# A nanobody against a Bacillaceae MIP18 family-like protein

The surface covered by this nanobody lay on a MIP18 family-like domain-containing protein from Bacillaceae. It comprised a largely hydrophobic helical stretch near the C-terminus, the acidic tail beyond it, and a neighbouring loop. All structures and binding outcomes described here were computed, and none was measured in an assay.

Target sequence: MDKQDIYKMLEEVKEPMLGVDIVNLGLVYEVSVKNDHDVEIVMTTRNENCMLADYIALSAREHLTDQMKGLEHIDIKMVSAPKWTKDRMTRYAKFLLDL

Starting nanobody: QVQLVESGGGLVQAGDSLRLSCAASGRTSGIHLGGWFRQALGKEREFVAVIRLSDGEAYYTDSVKGRFTISRDNAKNTVYLQMNSLKPEDTAVYYCARRLPTTDLLKSGLLNYDYWGQGTQVTVSS

Computed backbone of the complex, before any changes:
């Protein structure tokens, strides 16, 4: 598996208040695949809400575990820096949210 | 106040085409986006297509890209959805919606549209 496979799965994980996926919102900062079965993901939230961060991390982990048979280790790091801004959204996400 | 009326739904066979229409009446000035959404039995309502009324720029969900075309006729205050190469998976109630501009990110949610139609059934038999 490669990082494109991981990004495809993360495009199915929605931010719960906006209804748009975490990839198009620009919430996924980095994805690294090691040894074909170990994944490290660096993500953030749109604000400094710890409950939102926990929810998104759990949702992403559960979705990857459910959809990708070959993963042995998933390390999700929720970070507060660099700070997320609306400029990190794709043109598609900005259009869908009328921004 | 705006009212939206969908038309053009029906029962068709796989491979057929349908054209949905969404006519708007009332105080339509200031409406920024027109959208189509659908809800299949037992599923949540999902985004299908959106168009910016000022310039016609449009986006589609992946499952309909290349088969569906959203368009508008501003003189008639109408938004259309041309659905080609229909599949049984396209069976759903189709809703049109219209959105006013907002500056509040939390009010920008994907399904947070200001006006909705009553829905029109599209059924695609195999």
């Amino acid at each position: 598996m490669d990082k494109q496979d991981i990004y495809k799965m993360l495009e199915e994980v929605k931010e719960p208040m906006l209804g748009v996926d975490i990839v198009n919102l620009g919430l996924v900062y980095e994805v690294s695949v090691k040894n074909d079965h170990d994944v490290e993901i660096v993500m953030t939230t749109r604000n400094e809400n710890c409950m939102l961060a926990d929810y998104i991390a759990l949702s992403a982990r559960e979705h990857l575990t459910d959809q990708m048979k070959g993963l042995e280790h998933i390390d999700i790091k929720m970070v507060s820096a660099p700070k997320w801004t609306k400029d990190r959204m794709t043109r598609y996400a900005k259009f869908l949210l009328d921004l | 106040q705006v009212q939206l009326v969908e038309s053009g739904g029906g029962l068709v066979q796989a491979g057929d085409s349908l054209r949905l229409s969404c006519a708007a009446s009332g105080r339509t000035s200031g409406i920024h986006l027109g959208g189509w959404f659908r809800q299949a039995l037992g599923k949540e309502r999902e985004f299908v297509a959106v168009i910016r009324l000022s310039d016609g720029e449009a986006y589609y969900t992946d499952s309909v890209k290349g088969r569906f075309t959203i368009s508008r006729d501003n003189a008639k205050n109408t938004v259309y959805l041309q659905m080609n190469s229909l599949k049984p998976e396209d069976t759903a109630v189709y809703y049109c919606a219209r959105r006013l501009p907002t500056t509040d990110l939390l009010k920008s949610g994907l399904l947070n549209y200001d006006y909705w139609g009553q829905g029109t059934q599209v059924t695609v038999s195999s």

Numbering runs sequentially along each chain rather than following an antibody scheme. At the start, the binder's CDR2 faced target R91, Y92 and F95, and CDR1 met F95 and D98. CDR3 reached the target's L18, G19 and L96 to D98. Each candidate was built from, and compared with, the current lead, initially the starting nanobody.

## Y59E/L100N/L106D

Binder Y59, in CDR2, hydrogen-bonded to target R91 and packed against Y92 and F95. In CDR3, L100 grazed target D98 and L106 grazed R46. Replacing all three sharply reduced predicted binding and left no reliable pose. Losing the tyrosine's contacts was a plausible cause, though the substitutions could not be separated.

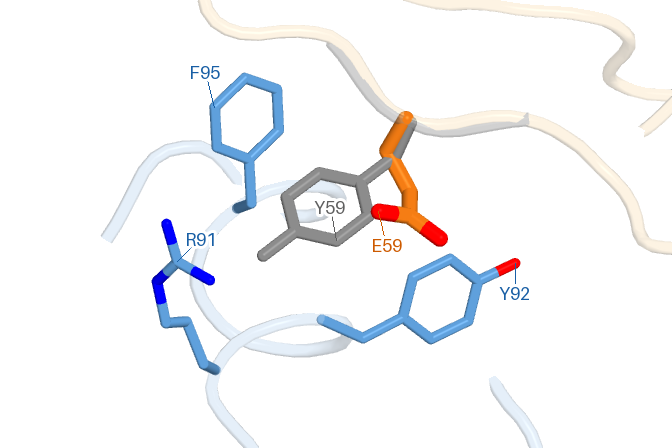
Y59E overlaid on the earlier pose beside target R91, Y92 and F95, with the old side chain gray, the new one orange and target residues blue. Each close-up shows one of several predicted models, with close polar atoms joined by dashes; the text follows the consensus of the predictions, so the two can differ.

## H32R/E57W/L110S

Binder H32 (CDR1) hydrogen-bonded to target D98, and E57 (CDR2) formed a salt bridge with R91 while touching F95. L110 (CDR3) made a backbone hydrogen bond with target L18 and packed against G19 and L96. The combination was predicted to weaken binding greatly. No dependable complex emerged, and with several interface regions altered, no single substitution could be blamed.

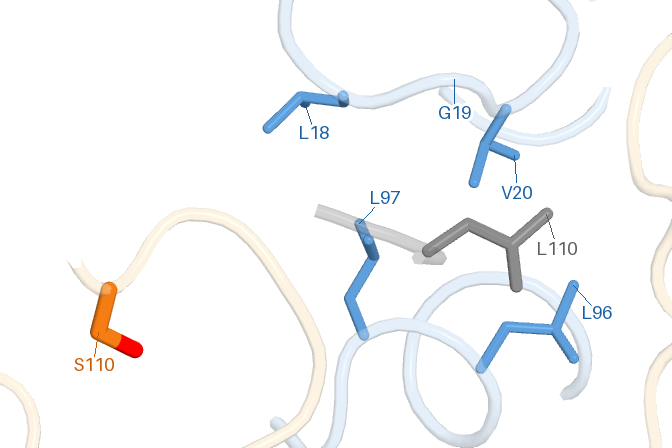
L110S placed on the earlier pose near target L18, G19, V20, L96 and L97.

## L33I

In CDR1, binder L33 rested against target F95 and D98. Isoleucine reduced predicted binding, and the pose became uncertain. It is as hydrophobic as leucine but branches closer to the backbone, which suggested that shape mattered here.

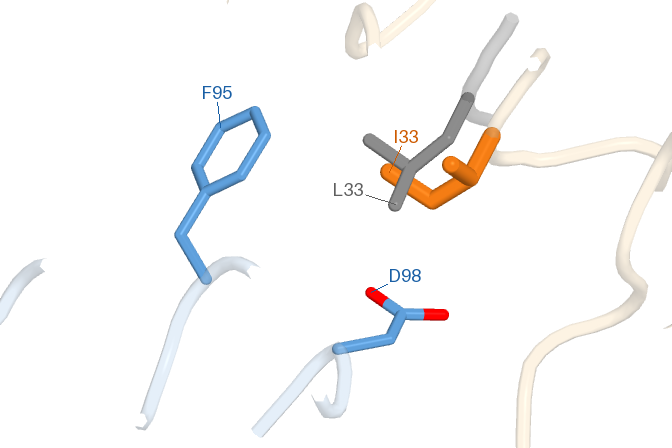
L33I with target F95 and D98.

## E57Y

This candidate changed only binder E57, the salt-bridge partner of target R91 and a neighbour of F95. Predicted binding fell steeply, with no trustworthy pose. An aromatic ring apparently could not replace the negative charge opposite the arginine, consistent with the earlier candidate containing E57W.

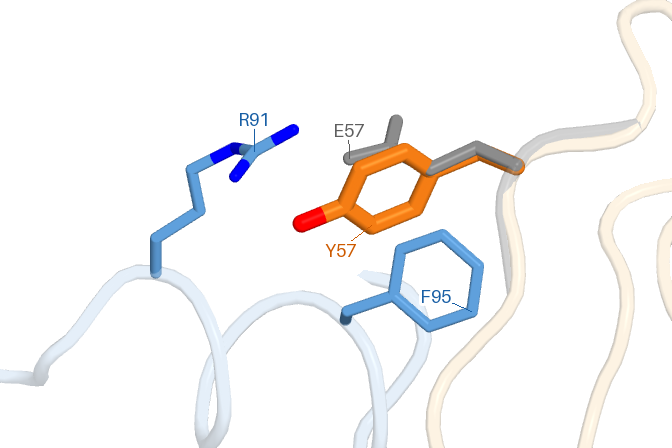
E57Y overlaid on the earlier pose beside target R91 and F95.

## G109K

Binder G109, in CDR3, lay at the edge of contact with target M17, L18 and L97. Lysine was predicted to weaken binding severely, and the nanobody could not be placed with confidence. A long, charged side chain may have crowded these hydrophobic residues or disturbed a turn that relied on glycine.

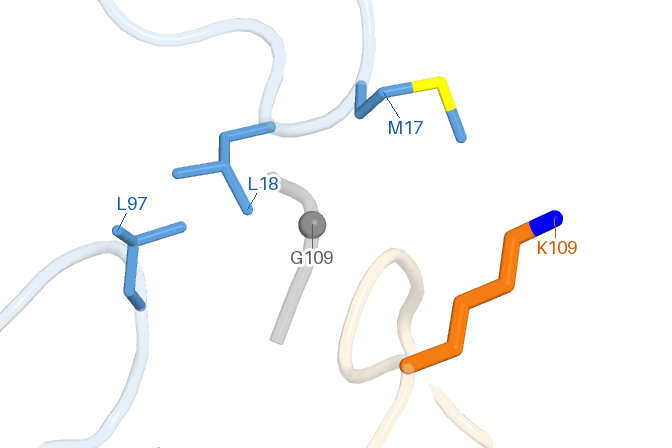
G109K placed on the earlier pose near target M17, L18 and L97.

## Y59F

This substitution removed just the hydroxyl from binder Y59, which bonded to target R91 and lay against Y92 and F95. Predicted binding was greatly reduced, and no clear pose remained. Since phenylalanine keeps the ring, the hydrogen bond to R91 was probably the important loss.

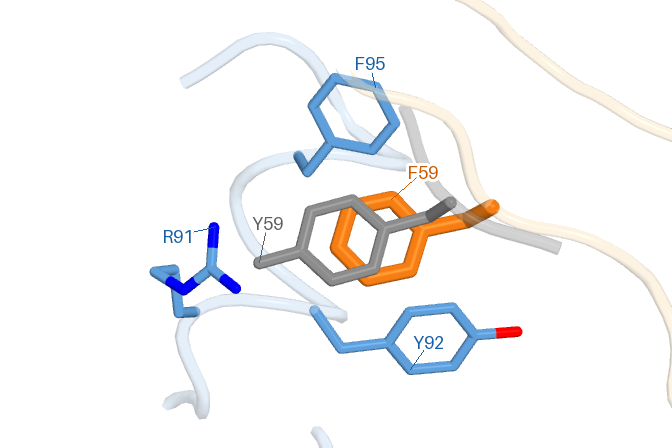
Y59F with target R91, Y92 and F95.

## T103P/K107S/L111F

None of these CDR3 residues had a steady contact with the target. Together the substitutions improved predicted binding, and the candidate became the current lead. The new residues made no steady contacts either, so direct interactions did not explain the gain. A better-organized loop was one possibility, but credit belonged to the set as a whole.

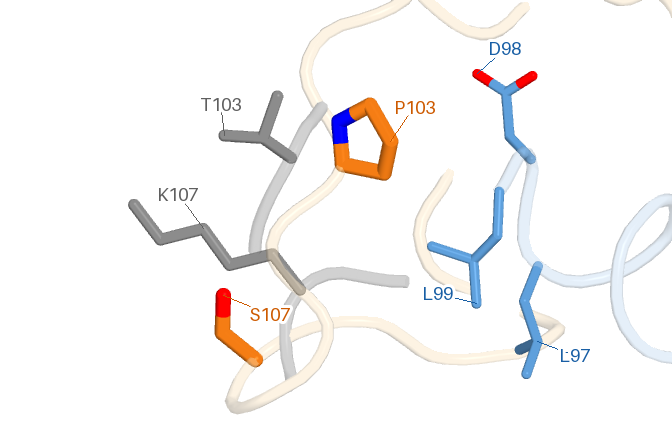
T103P and K107S with target L97, D98 and L99.

## H32S

In the current lead, binder H32 hydrogen-bonded to target D98. With serine, predicted binding was essentially unchanged, and the substitution was not kept. Serine made the hydrogen bond too, suggesting that a small polar side chain could do the job without a ring.

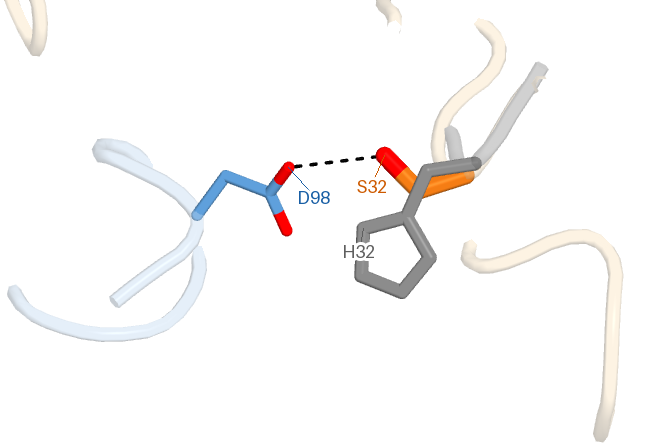
H32S with target D98.

## Y59F with the altered CDR3

Y59F was tried again, now alongside T103P/K107S/L111F, where binder Y59 still bonded to target R91 and packed against Y92 and F95. Once more it was predicted to weaken binding sharply. The pose was again unresolved, strengthening the inference that the hydroxyl mattered.

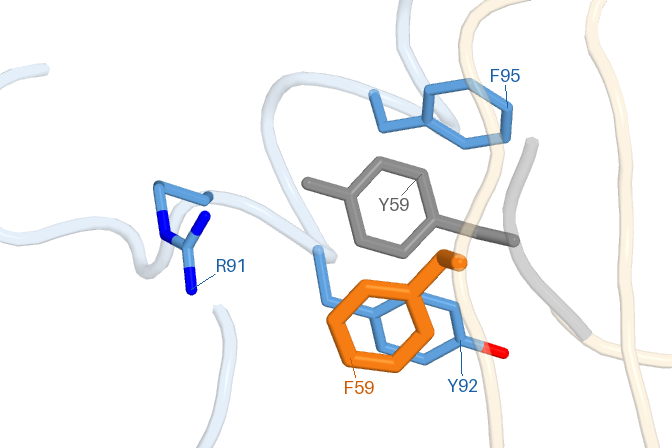
Y59F in the altered nanobody, with target R91, Y92 and F95.

## L110F

Binder L110 linked two parts of the target, bonding to the L18 backbone and packing against G19 and helical L96. Phenylalanine brought a large reduction in predicted binding and no credible pose. The rigid ring probably fitted poorly between loop and helix, despite being hydrophobic.

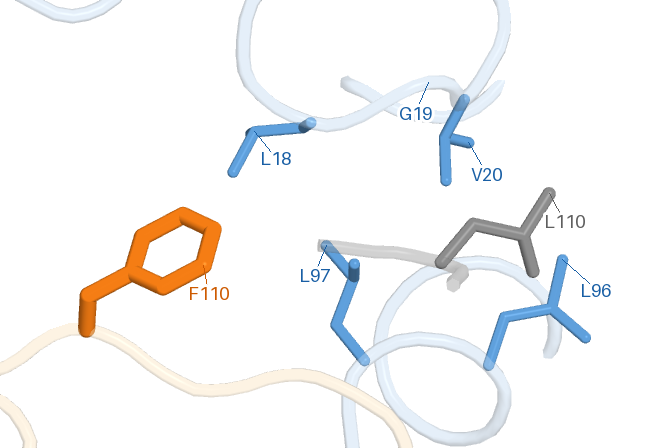
L110F overlaid on the earlier pose among target L18, G19, V20, L96 and L97.

## P101H

Binder P101, in CDR3, only brushed target D98. Predicted binding dropped heavily with histidine, and the complex could not be modelled reliably. So slight a contact offered little explanation, although the imidazole ring may have been awkward in this part of the loop.

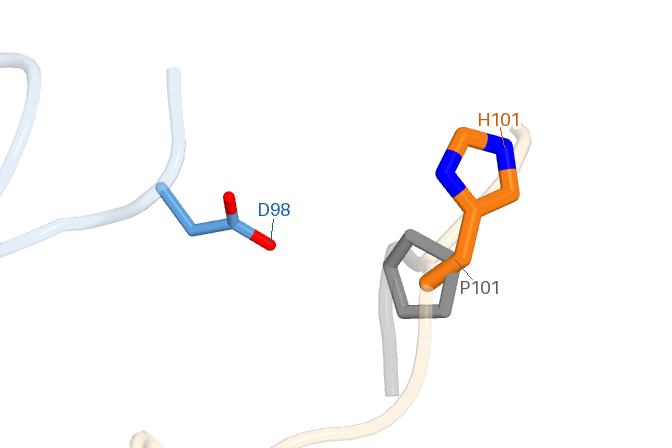
P101H placed on the earlier pose beside target D98.

## L33K

In the current lead, binder L33 packed against target D98, setting a nonpolar side chain beside an acid. Lysine was predicted to strengthen binding and was carried forward. K33 formed a salt bridge with D98, hydrogen-bonded to the F95 backbone and packed against F95. Its flexible hydrocarbon stem and charged tip apparently suited this mixed site in a way that neither leucine nor isoleucine could.

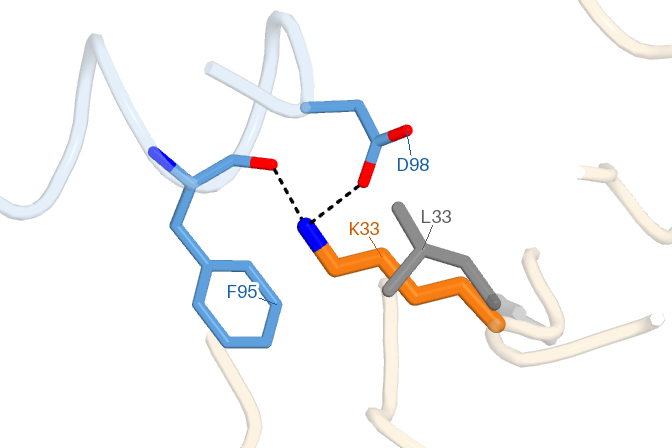
L33K with target F95 and D98.

## D104N

Binder D104, in CDR3, had no lasting target contact. Exchanging it for its neutral amide left predicted binding about the same, so the current lead stood. N104 merely skimmed target L99, and the charge here seemed to matter little in this design.

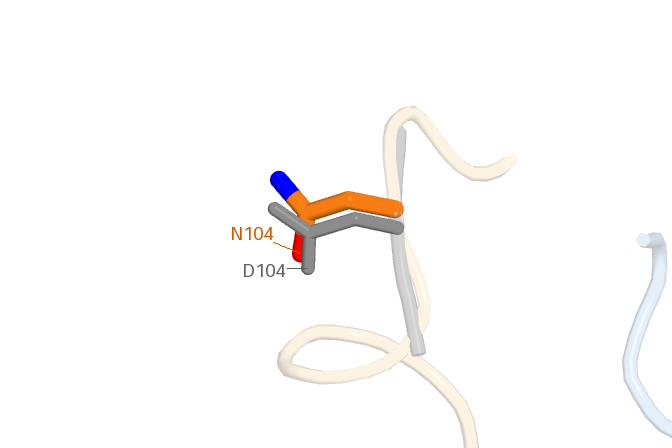
D104N, with no target residue near enough to be drawn.

## P101K

Binder P101 still made only a glancing contact with target D98. Predicted binding improved with lysine, giving a new current lead. K101 itself hardly touched D98, but contacts shifted around it. Binder D104 now packed against target D98 and L99, and L105 gained a backbone hydrogen bond with L97. Binder T102 lost its backbone hydrogen bond and packing with D98, and L110 lost contact with G19.

The gain probably came from CDR3 settling differently, perhaps helped by positive charge near the acidic tail. Removing proline was not sufficient, as P101H had shown.

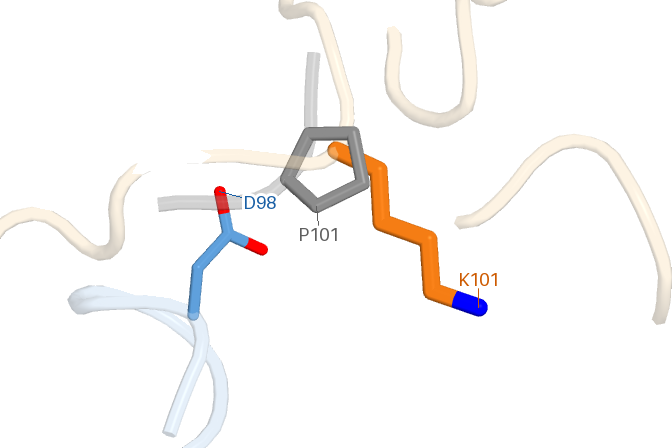
P101K with target D98.

## H32Y

This candidate put a larger ring at binder H32, the hydrogen-bond partner of target D98. It was predicted to weaken binding substantially. Y32 kept the bond, and binder K33 gained one to the target L96 backbone. However, K33 no longer packed against D98, and D104 lost its packing with D98 and L99. Since serine had been tolerated, tyrosine's bulk probably disturbed its neighbours.

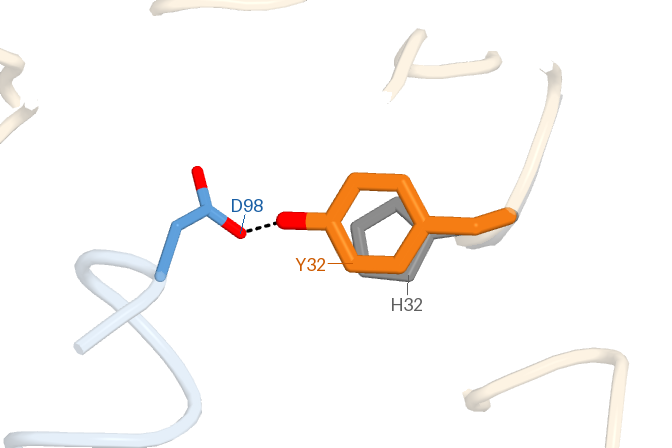
H32Y with target D98.

## L100V/G109S/L110Y

Binder L100 lightly touched target D98, and G109 skirted M17, L18 and L97. L110 bonded to the L18 backbone and now packed against V20 and L96. The three substitutions greatly reduced predicted binding.

V100 and S109 made only marginal contacts, while Y110 kept L96 but lost V20 and the L18 bond. Binder K101 and T102 gained contacts with D98, but the Y59 bond to R91 disappeared, as did packing of K33 against D98 and framework F47 against L96. The whole interface appeared to have shifted, with the responsible substitution uncertain.

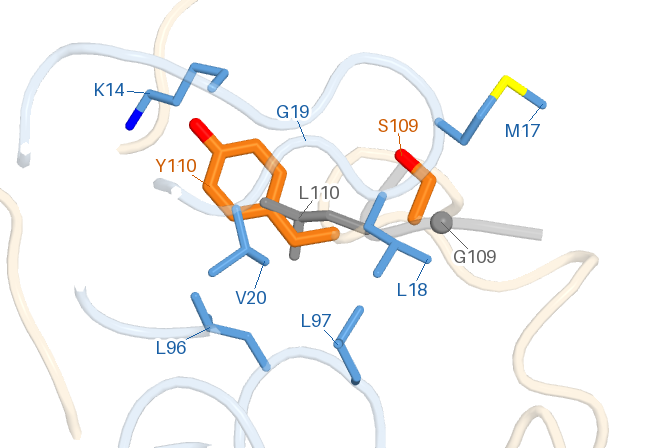
L110Y and G109S with target K14, M17, L18, G19, V20, L96 and L97.

## L110Y

Here tyrosine alone replaced binder L110, which held target L18, V20 and L96. Predicted binding was again far weaker. Y110 lost those contacts and only grazed M17. Binder L106 picked up target L18, but K33 and D104 stopped packing against D98, and F47 left L96. This substitution was thus damaging by itself and, like L110F, suggested that the site could not accommodate an aromatic ring.

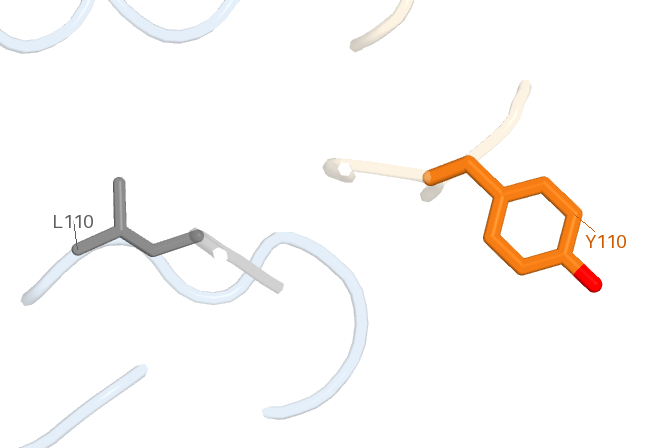
L110Y with the earlier binder laid onto the new pose and no target residue near enough to be drawn.

## K33H

Binder K33 formed a salt bridge with target D98, bonded to the F95 backbone and packed against both residues. Histidine was predicted to weaken binding drastically, leaving no convincing pose. Shorter, stiffer and mostly uncharged at neutral pH, it probably offered neither lysine's reach and charge nor leucine's nonpolar fit.

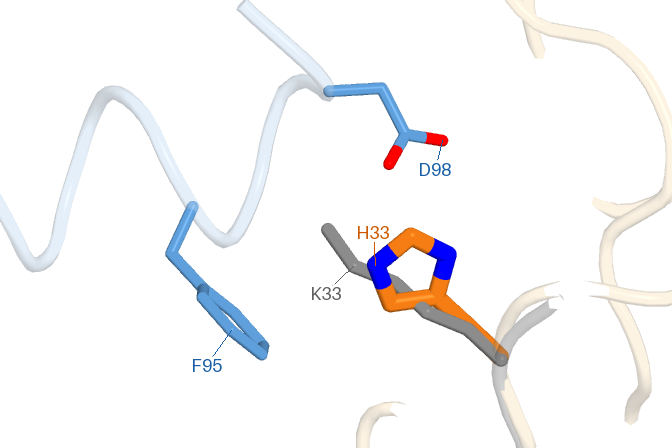
K33H overlaid on the earlier pose beside target F95 and D98.

## L105V

Binder L105, in CDR3, packed against target L97 and shared a backbone hydrogen bond with it. Valine reduced predicted binding. V105 lost both interactions and only brushed target K86 and L99. Binder L106 traded L99 for L18, and D104 lost its packing with D98 and L99. The shorter, beta-branched side chain seemed unable to hold CDR3 against the tail.

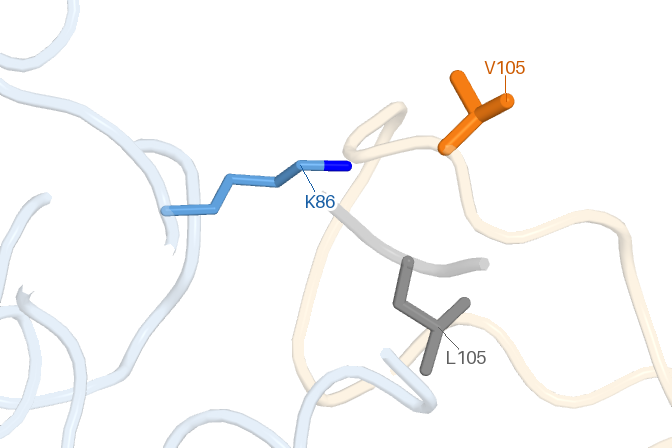
L105V beside target K86, with the earlier binder laid onto the new pose.

## The final design

The best design overall carried L33K/P101K/T103P/K107S/L111F. Its predicted binding was greatly improved over the start, and its interface was modelled with confidence.

Final nanobody: QVQLVESGGGLVQAGDSLRLSCAASGRTSGIHKGGWFRQALGKEREFVAVIRLSDGEAYYTDSVKGRFTISRDNAKNTVYLQMNSLKPEDTAVYYCARRLKTPDLLSSGLFNYDYWGQGTQVTVSS

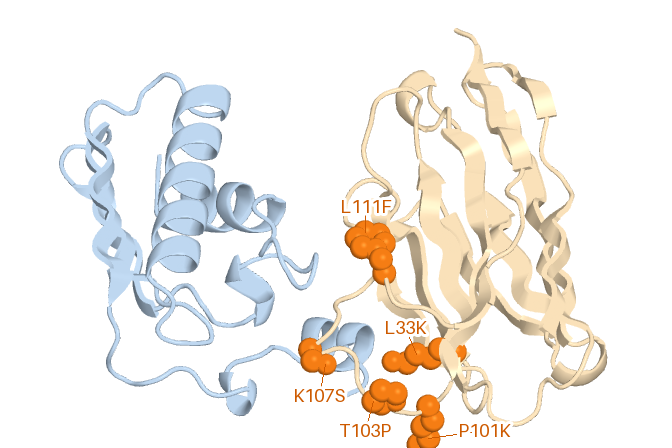
The final complex, with the target pale blue, the binder pale orange and side chains that differ from the start as orange spheres.

## What the predictions favored

Around target R91, Y92 and F95, the predictions favored an acid at binder 57 and tyrosine, hydroxyl included, at 59. Binder V50 and R52 also covered F95, and F47 covered Y92 and L96, though these three were never varied.

At target D98, they favored lysine at binder 33 and a modestly sized hydrogen-bonding residue, histidine or serine, at 32. Binder R99 supplied a further salt bridge. In CDR3, lysine at 101 and the T103P/K107S/L111F set apparently helped indirectly. Leucine was preferred at binder 105 and 110, where it combined hydrophobic packing with backbone hydrogen bonds to target L97 and L18, respectively.

The changes to avoid, by these predictions, were aromatic residues at binder 57 or 110, phenylalanine at 59, tyrosine at 32, histidine at 33 or 101, lysine for G109, and beta-branched replacements at 33 or 105.